# Side-chain changes in a minibinder against flagellar FliJ

The target is the flagellar protein FliJ from Planctomycetaceae.

Target sequence: MKKFQFQFESVLKMRCHKRGLCRQLLGEVIQTDQRLKQQKRNLEELRTKQFQEIRIRQSKGAVDIDGTSSLRFYAGQLQAQIQTLIANRKIVEKQIHACRQALASAEQEVKAMEKLSDKHREQFLYEQNKRESFELEETWAATQQMRVLR

Starting binder: DDDDDDDDDFEDEMEEIEARAERSKSKFSRIQALVEILQTITKFEKKVEDNRGNEDAVRIFRRFLEVLQVLLRR

Co-folded model of the target and the binder:
């Protein structure tokens, strides 16, 4: 009994390997975006606290120019860092898009090879069953021939 | 001869990307290099399959997928 062997098995394995690497890279890019998102949120919270502190000092009616100037300078530094994170997140968003496209393509390539493998397996089994049926008919015919000669 | 030039261009581009990844001190820059490697592999994969056949393509790109896997572990 012959065993089915898919002609393009090495291609299928390579495509599965590429799919796995696409998934792994996509996971790392998404993790990087999550880290940037959390960093941005943390800086926005700090910036909000600085504005609240400035408002409180102004509402007390006493002027502390040095203390207020330091708070405004720090808030400006936070805003600059937030802008850098926004720019970096735009880059990472493009990376996520590229990885998702590559993963979708890799998944389609694997599915196409699996469908081809299934089709070839069905044809192999059909031809094997057809050959076995023919061999049984030949054996039966040879057996009948022996009976006639008797 | 032109097939040799195509392979050299691909290997040169991969070597440059690998060198950039090795020099990178930040995870952000390393991830960009990994994305570029993936895009480069994808770009040339179709060309090699069309021109050389599937067995050669598997041999060539298995090596480059192994490089990508090593860089992902860092």
């Amino acid at each position: 009994m012959k065993k089915f062997q898919f002609q393009f098995e090495s291609v299928l394995k390579m495509r599965c390997h590429k799919r796995g690497l696409c998934r792994q890279l996509l996971g790392e890019v998404i993790q990087t975006d999550q880290r940037l998102k959390q960093q941005k949120r943390n800086l926005e919270e700090l910036r909000t606290k600085q504005f609240q502190e400035i408002r409180i000092r102004q509402s007390k009616g006493a002027v502390d120019i040095d203390g207020t100037s330091s708070l405004r300078f720090y808030a400006g530094q936070l805003q600059a860092q937030i802008q850098t994170l926004i720019a970096n997140r735009k880059i990472v968003e493009k990376q996520i898009h590229a990885c998702r496209q590559a993963l979708a393509s890799a998944e389609q390539e694997v599915k196409a090879m699996e469908k081809l493998s299934d089709k070839h397996r069905e044809q192999f089994l059909y031809e094997q069953n057809k050959r076995e049926s023919f061999e049984l008919e030949e054996t039966w015919a040879a057996t009948q021939q022996m009976r006639v000669l008797r | 001869d032109d097939d040799d030039d195509d392979d050299d261009d691909f290997e040169d581009e991969m070597e440059e990307i690998e060198a950039r990844a090795e020099r990178s001190k930040s995870k952000f820059s390393r991830i960009q290099a990994l994305v570029e490697i993936l895009q480069t592999i994808t770009k040339f994969e179709k060309k090699v399959e069309d021109n050389r056949g599937n067995e050669d393509a598997v041999r060539i790109f298995r090596r480059f997928l192994e490089v990508l896997q090593v860089l992902l572990r860092r």

All structures and binding outcomes here come from computational prediction, and none has been measured experimentally.

## Mutant 1: R30K/L34F

R30K/L34F is predicted to bind far more weakly than the starting design, which remains the template. In the binder's second helix, Arg30 has no lasting partner, while Leu34 rests against target Leu25. The mutant cannot be placed reliably. A rigid phenyl ring may crowd Leu25, although the lysine could also contribute.

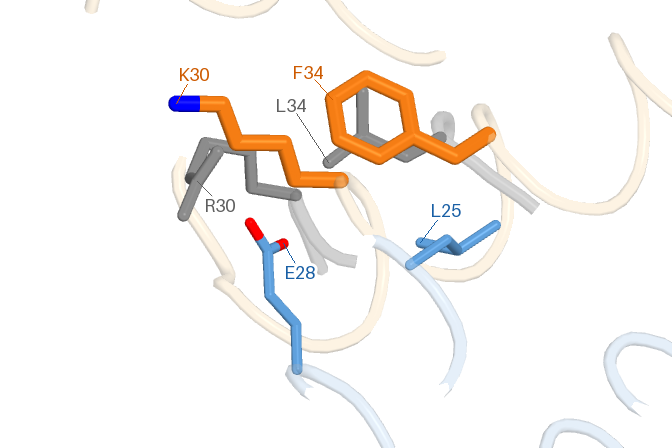
R30K/L34F near target Leu25 and Glu28, with old side chains in gray, new ones in orange and target residues in blue. Dashes in these pictures mark polar contacts in a single prediction; the text follows the consensus of the predictions, so the two can differ.

## Mutant 2: L34F/E45L

L34F/E45L ranks far below the template, and its binding geometry is uncertain. Binder Glu45 normally forms a salt bridge with target Lys18, which leucine cannot do. Any relief from moving a negative charge away from target Glu109 seems insufficient, and the recurrence of Phe34 adds to the suspicion of crowding.

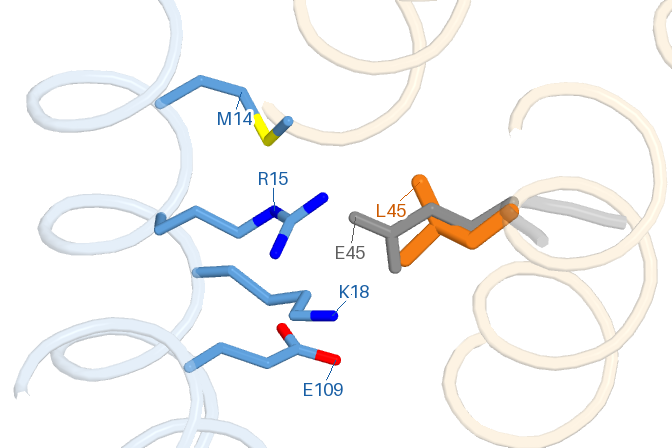
E45L laid onto the template's pose, with target Met14, Arg15, Lys18 and Glu109.

## Mutant 3: E49S/L65R

E49S/L65R is less likely to bind, by the model, which finds no dependable arrangement for it. Serine cannot reproduce the salt bridge from binder Glu49 to target Arg15. In the binder's third helix, Leu65 nestles among target Met14, His17, Lys18 and Leu21, where arginine would probably bury a positive charge beside a lysine.

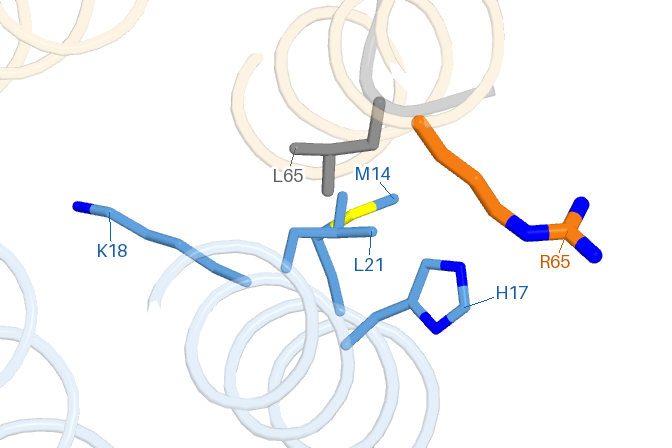
L65R with target Met14, His17, Lys18 and Leu21.

## Mutant 4: K27T/Q69Y/L72E

K27T/Q69Y/L72E brings a large predicted loss and no trustworthy pose. The binder's loop residue Lys27 only grazes the target, but its Gln69 hydrogen-bonds to target His17, and its Leu72 covers target Leu21, Gln24 and Leu25. A carboxylate on that largely nonpolar patch is a plausible cause, though tyrosine's bulk may matter too.

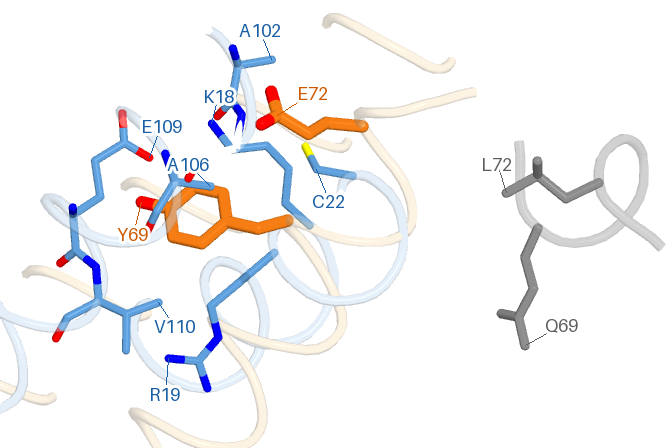
Q69Y/L72E laid onto the template's pose, with target residues including Lys18, Cys22, Ala102 and Glu109.

## Mutant 5: I31V/N51E/L72I

I31V/N51E/L72I is predicted to bind more tightly and becomes the template. Binder Val31 meets target Val29, whereas the isoleucine met Thr32. Ile72 keeps contact with target Leu21 and Leu25, and position 51 has no consistent partner before or after. Both interface changes preserve hydrophobic character and may refine the fit, but their contributions cannot be separated.

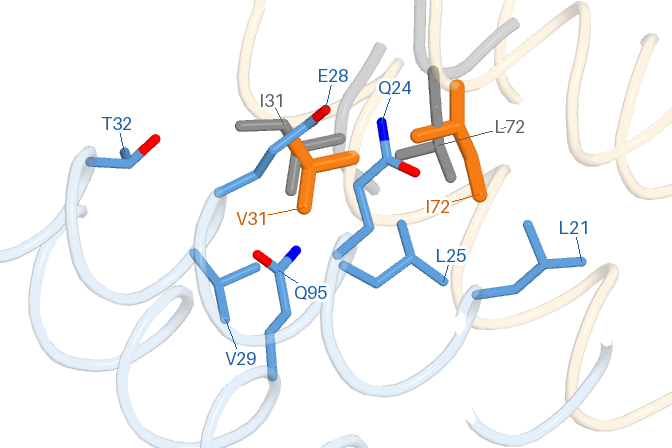
I31V/L72I with target residues including Leu21, Leu25, Val29 and Thr32.

## Mutant 6: V35Y/Q39E/L65F

V35Y/Q39E/L65F is predicted to destabilize the complex greatly. Binder Tyr35 reaches target Leu25, Ala98 and Cys99, more than valine did, while Glu39 loses glutamine's faint contact with Ala98. Phe65 lies against target His17 and Leu21 but gives up Met14 and Lys18, and binder Gln69 loses its hydrogen bond to His17. The added rings may prop the helices out of position.

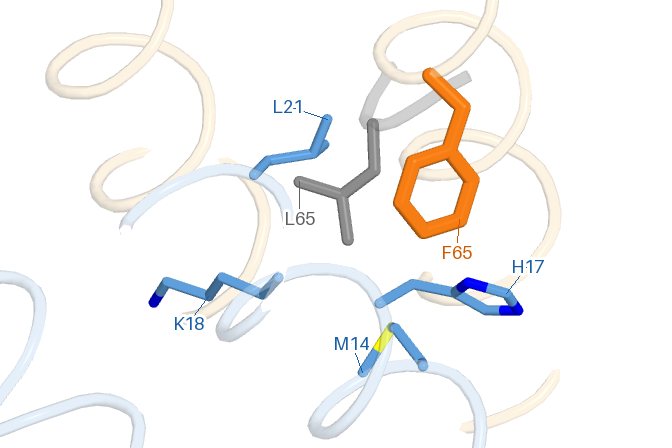
L65F with target Met14, His17, Lys18 and Leu21.

## Mutant 7: F28P/E49G/N54Q

F28P/E49G/N54Q ranks lower than the template. Proline forfeits the contacts of binder Phe28 with target Thr32, Leu36, Asn88 and Val92, and glycine removes the salt bridge to target Arg15. Binder Gln54 now hydrogen-bonds to Arg15 and new packing appears elsewhere, but these apparently do not compensate.

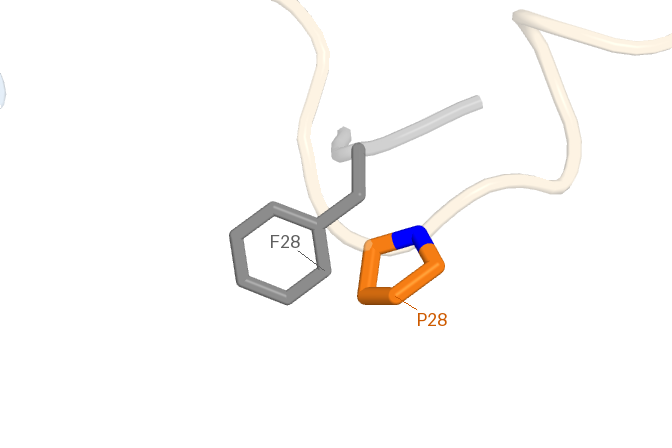
F28P with the old binder laid onto the new pose, where no target residue is near enough to draw.

## Mutant 8: Q32D/V58K

Q32D/V58K is predicted to bind more weakly. Binder Asp32 hydrogen-bonds to target Gln95, which the glutamine only brushes, and binder Glu45 gains a salt bridge to target Arg15. However, Lys58 retains target Met14 without valine's contact to Val11, and binder Ile72 leaves target Leu25. The lost nonpolar packing may outweigh the polar gains.

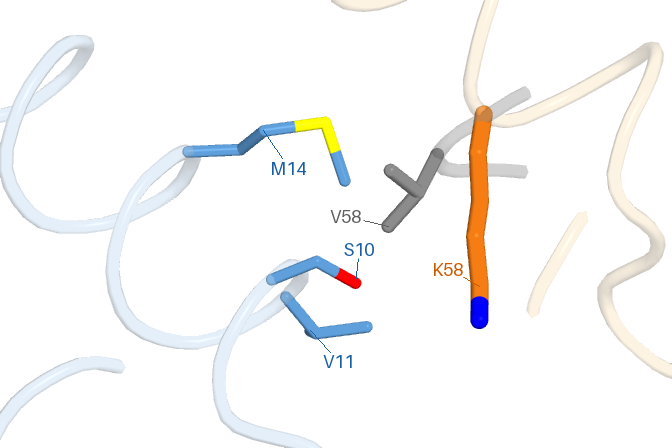
V58K with target Ser10, Val11 and Met14.

## Mutant 9: F28Y/R62Q

F28Y/R62Q gives a predicted gain and is the new template. Binder Tyr28 keeps an aromatic ring against target Leu36, Asn88 and Val92 and adds a backbone-mediated hydrogen bond with Gln95. Where binder Arg62 skimmed target Met14, glutamine settles against it and hydrogen-bonds to His17. Either change could help by adding a polar link alongside nonpolar packing.

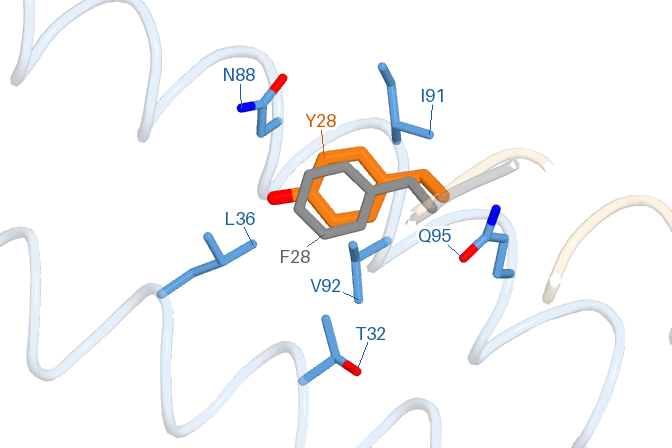
F28Y with target Thr32, Leu36, Asn88, Ile91, Val92 and Gln95.

## Mutant 10: R30K/V58Y

R30K/V58Y is much less likely to bind, by the model, and has no well-defined pose. Binder Arg30 forms a salt bridge with target Glu28 in this template, and lysine may not match its geometry. Binder Val58 fits against target Ser10, Val11 and Met14, a site probably too tight for tyrosine.

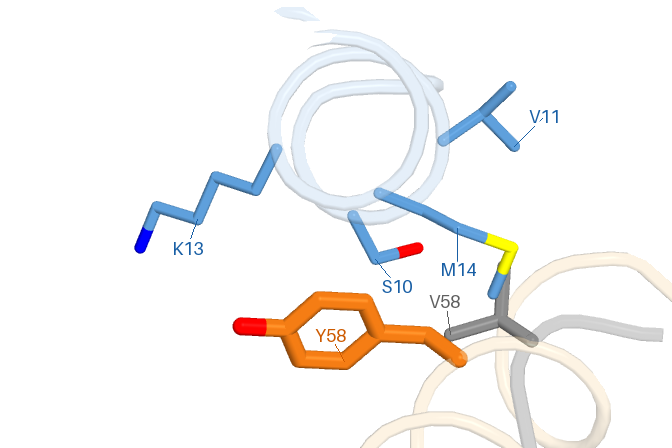
V58Y with target Ser10, Val11, Lys13 and Met14.

## Mutant 11: E45D/V58F/R73L

E45D/V58F/R73L ranks far lower, again without a reliable placement. Binder Glu45 pairs with target Arg15 and Lys18, and aspartate keeps the charge but may lack the reach. Phe58 puts another ring in valine's compact site. Binder Arg73 is only marginally in contact with target Gln24, making it a less obvious cause.

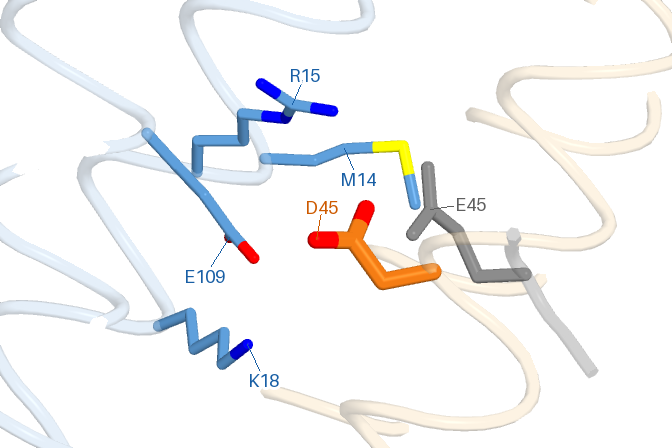
E45D with target Met14, Arg15, Lys18 and Glu109.

## Mutant 12: V31T/V58G

V31T/V58G produces a large predicted loss. Binder Thr31 still touches target Gln95, as valine does, though it is more polar. Gly58 abandons target Ser10 and Val11 and scarcely reaches Met14. Glycine probably leaves a gap and loosens the helix, suggesting that this site can be underfilled as well as overfilled.

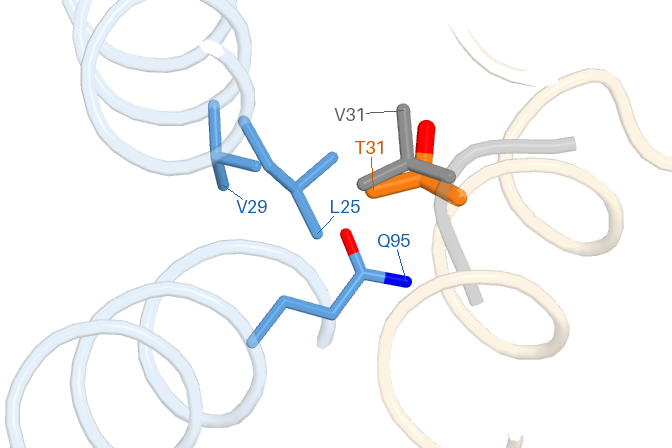
V31T with target Leu25, Val29 and Gln95.

## Mutant 13: E66N/L68P

E66N/L68P is predicted to bind far more weakly. Binder position 66 loses only a glancing contact with target His17, but Pro68 loses leucine's hold on target Leu21. Proline also lacks the amide hydrogen that a helix needs. The resulting distortion could explain why binder Gln62 no longer hydrogen-bonds to His17.

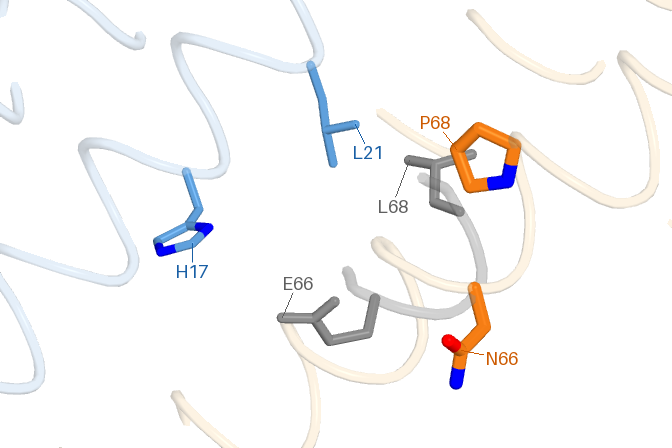
E66N/L68P with target His17 and Leu21.

## Mutant 14: L34A/L38F

L34A/L38F is predicted to stabilize the complex and takes over as the template. Binder Ala34 still touches target Leu25, and Phe38 inherits leucine's contacts with target Lys18 and Cys22. These positions are a helical turn apart, so shrinking one may make room to enlarge the other. Elsewhere, binder Glu55 gains a hydrogen bond to target Ser10 and Phe61 meets target Met14, while Gln69 loses its bond to target His17.

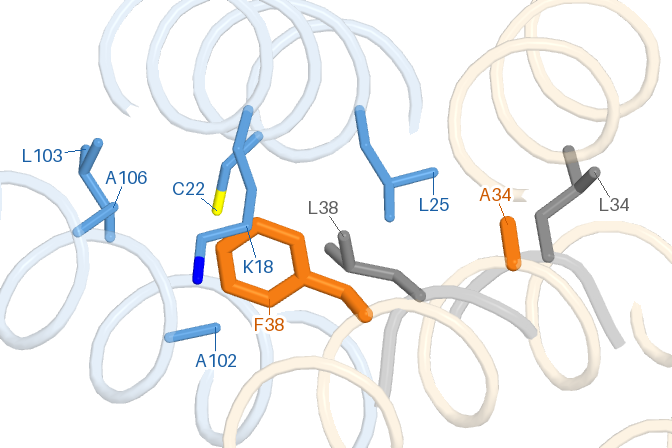
L34A/L38F with target residues including Lys18, Cys22, Leu25 and Ala102.

## Mutant 15: Q32S/E55Y

Q32S/E55Y falls far down the ranking, with its pose unresolved. Serine shortens a binder side chain that just reaches target Gln95, and tyrosine replaces the carboxylate that hydrogen-bonds to target Ser10. Losing these polar links may matter, but such light contacts do not fully explain the size of the drop.

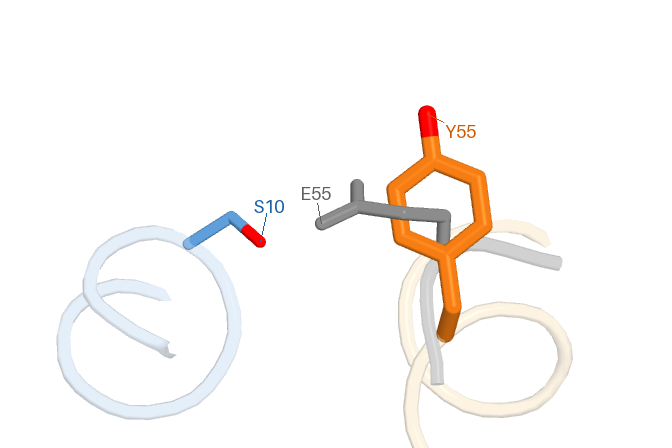
E55Y with target Ser10.

## Mutant 16: V35I/Q69E

V35I/Q69E is more likely to bind, by the model, and becomes the template. Binder Val35 makes only slight contact, whereas isoleucine sits against target Gln95, Ala98 and Cys99. One extra carbon seems to fill this space without tyrosine's bulk. Binder Glu69 touches target Leu21 as glutamine did, and the effect of its charge is not isolated.

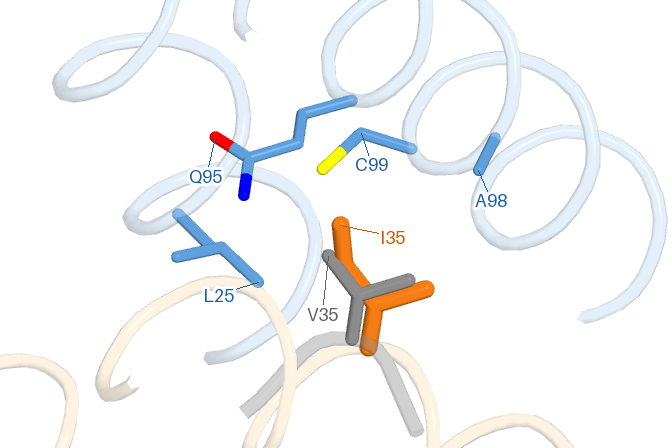
V35I with target Leu25, Gln95, Ala98 and Cys99.

## Mutant 17: Q32D/E45Q/F61W

Q32D/E45Q/F61W shows a large predicted loss and cannot be positioned with confidence. Binder Gln32 now hydrogen-bonds to target Gln95, so aspartate has little to add. Gln45 lacks the charge for salt bridges with target Arg15 and Lys18. Tryptophan enlarges the binder's ring at 61, which lies against target Met14, and may not fit.

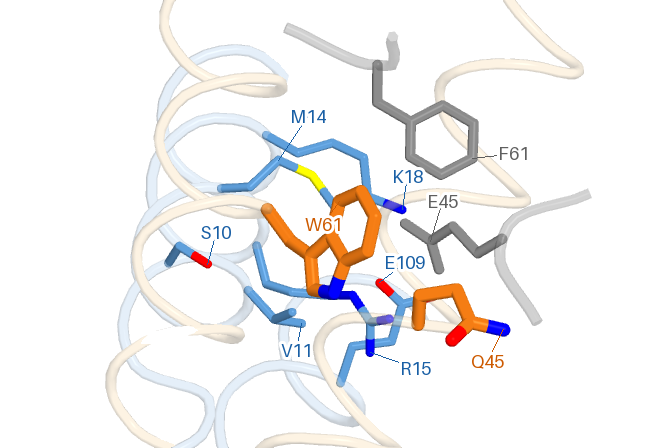
E45Q/F61W laid onto the template's pose, with target residues including Met14, Arg15, Lys18 and Glu109.

## Mutant 18: D50I/F61W

D50I/F61W is predicted to bind much more weakly, and no convincing pose emerges. Binder Asp50 has no persistent target contact, so suspicion falls on Trp61 crowding the region around target Met14, as in the previous mutant. An effect of Ile50 on the binder's own fold remains possible.

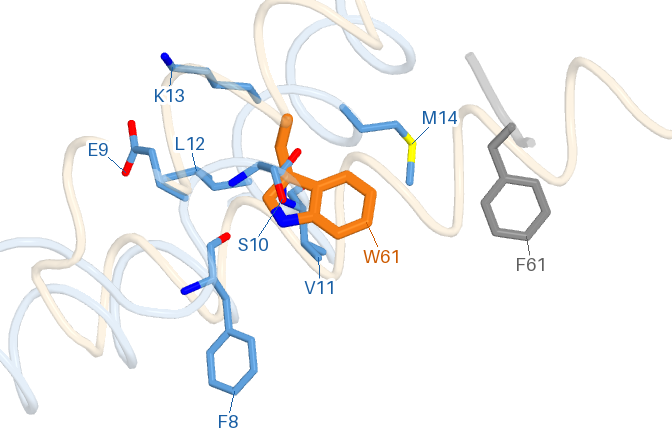
F61W laid onto the template's pose, with target residues Phe8 through Met14.

## Mutant 19: V31S/T42D

V31S/T42D is predicted to destabilize the complex severely. Binder Ser31 loses valine's contacts with target Leu25 and Gln95. Asp42 does not keep threonine's hydrogen bond to target Lys18, despite its complementary charge. The binder shifts, drawing its Tyr28 away from target Ile91 and its Phe38 from target Leu21 and Leu25. Both original residues may help hold the helix in register.

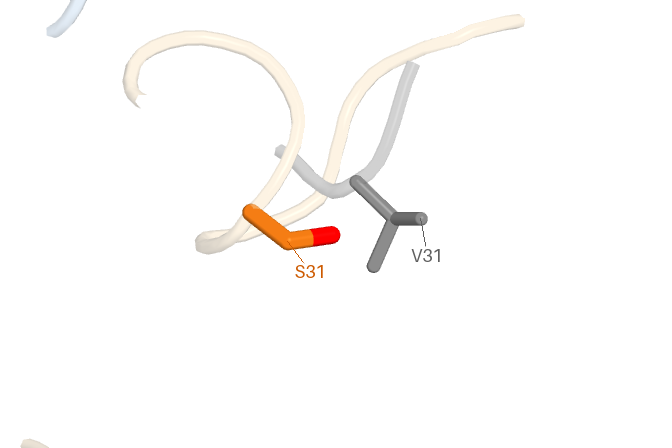
V31S with the old binder laid onto the new pose, where no target residue lies within drawing range.

## The resulting design

Mutant 16 is the best overall. It ranks far above the start, has a confidently predicted interface, and carries F28Y/I31V/L34A/V35I/L38F/N51E/R62Q/Q69E/L72I.

Final sequence: DDDDDDDDDFEDEMEEIEARAERSKSKYSRVQAAIEIFQTITKFEKKVEDERGNEDAVRIFQRFLEVLEVLIRR

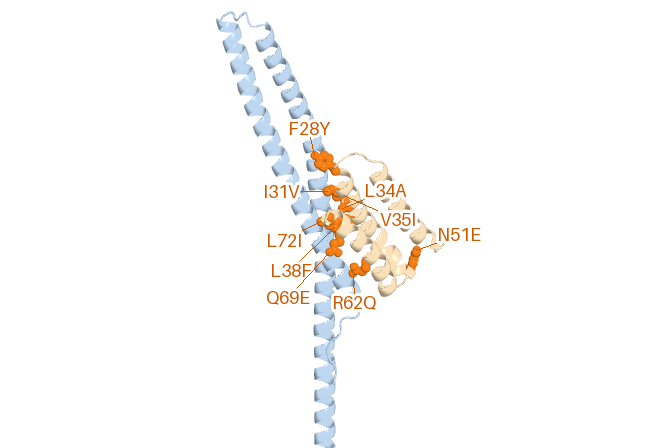
The whole final complex, with the target in pale blue, the binder in pale orange and side chains that differ from the start as orange spheres.

## What the predictions favor

The predictions favor two binder helices with closely sized nonpolar side chains, although every mutant combines changes and so each positional preference is an inference. The second helix offers an aromatic ring at 28 to target Asn88, Ile91 and Val92, and modest branched residues at 31 and 35 near target Gln95. A small residue at 34 and phenylalanine at 38 cover target Leu25 and its neighbors. On the third helix, Val58 and Phe61 meet target Met14, while aliphatic residues at 65, 68 and 72 surround target Leu21.

The favored polar contacts need both reach and suitable chemistry. Binder Glu45 and Glu49 face the target's basic Arg15 and Lys18, and binder Arg30 pairs with target Glu28. Binder Gln32, Thr42, Glu55 and Gln62 hydrogen-bond to target Gln95, Lys18, Ser10 and His17, respectively.

The predictions disfavor rings at binder positions 34, 35, 58 and 65, tryptophan at 61, polar residues at 31, and charges at 58, 65 or 72. They also argue against shortening or neutralizing the glutamates at 45 and 49, and against proline or glycine in the contacting helices.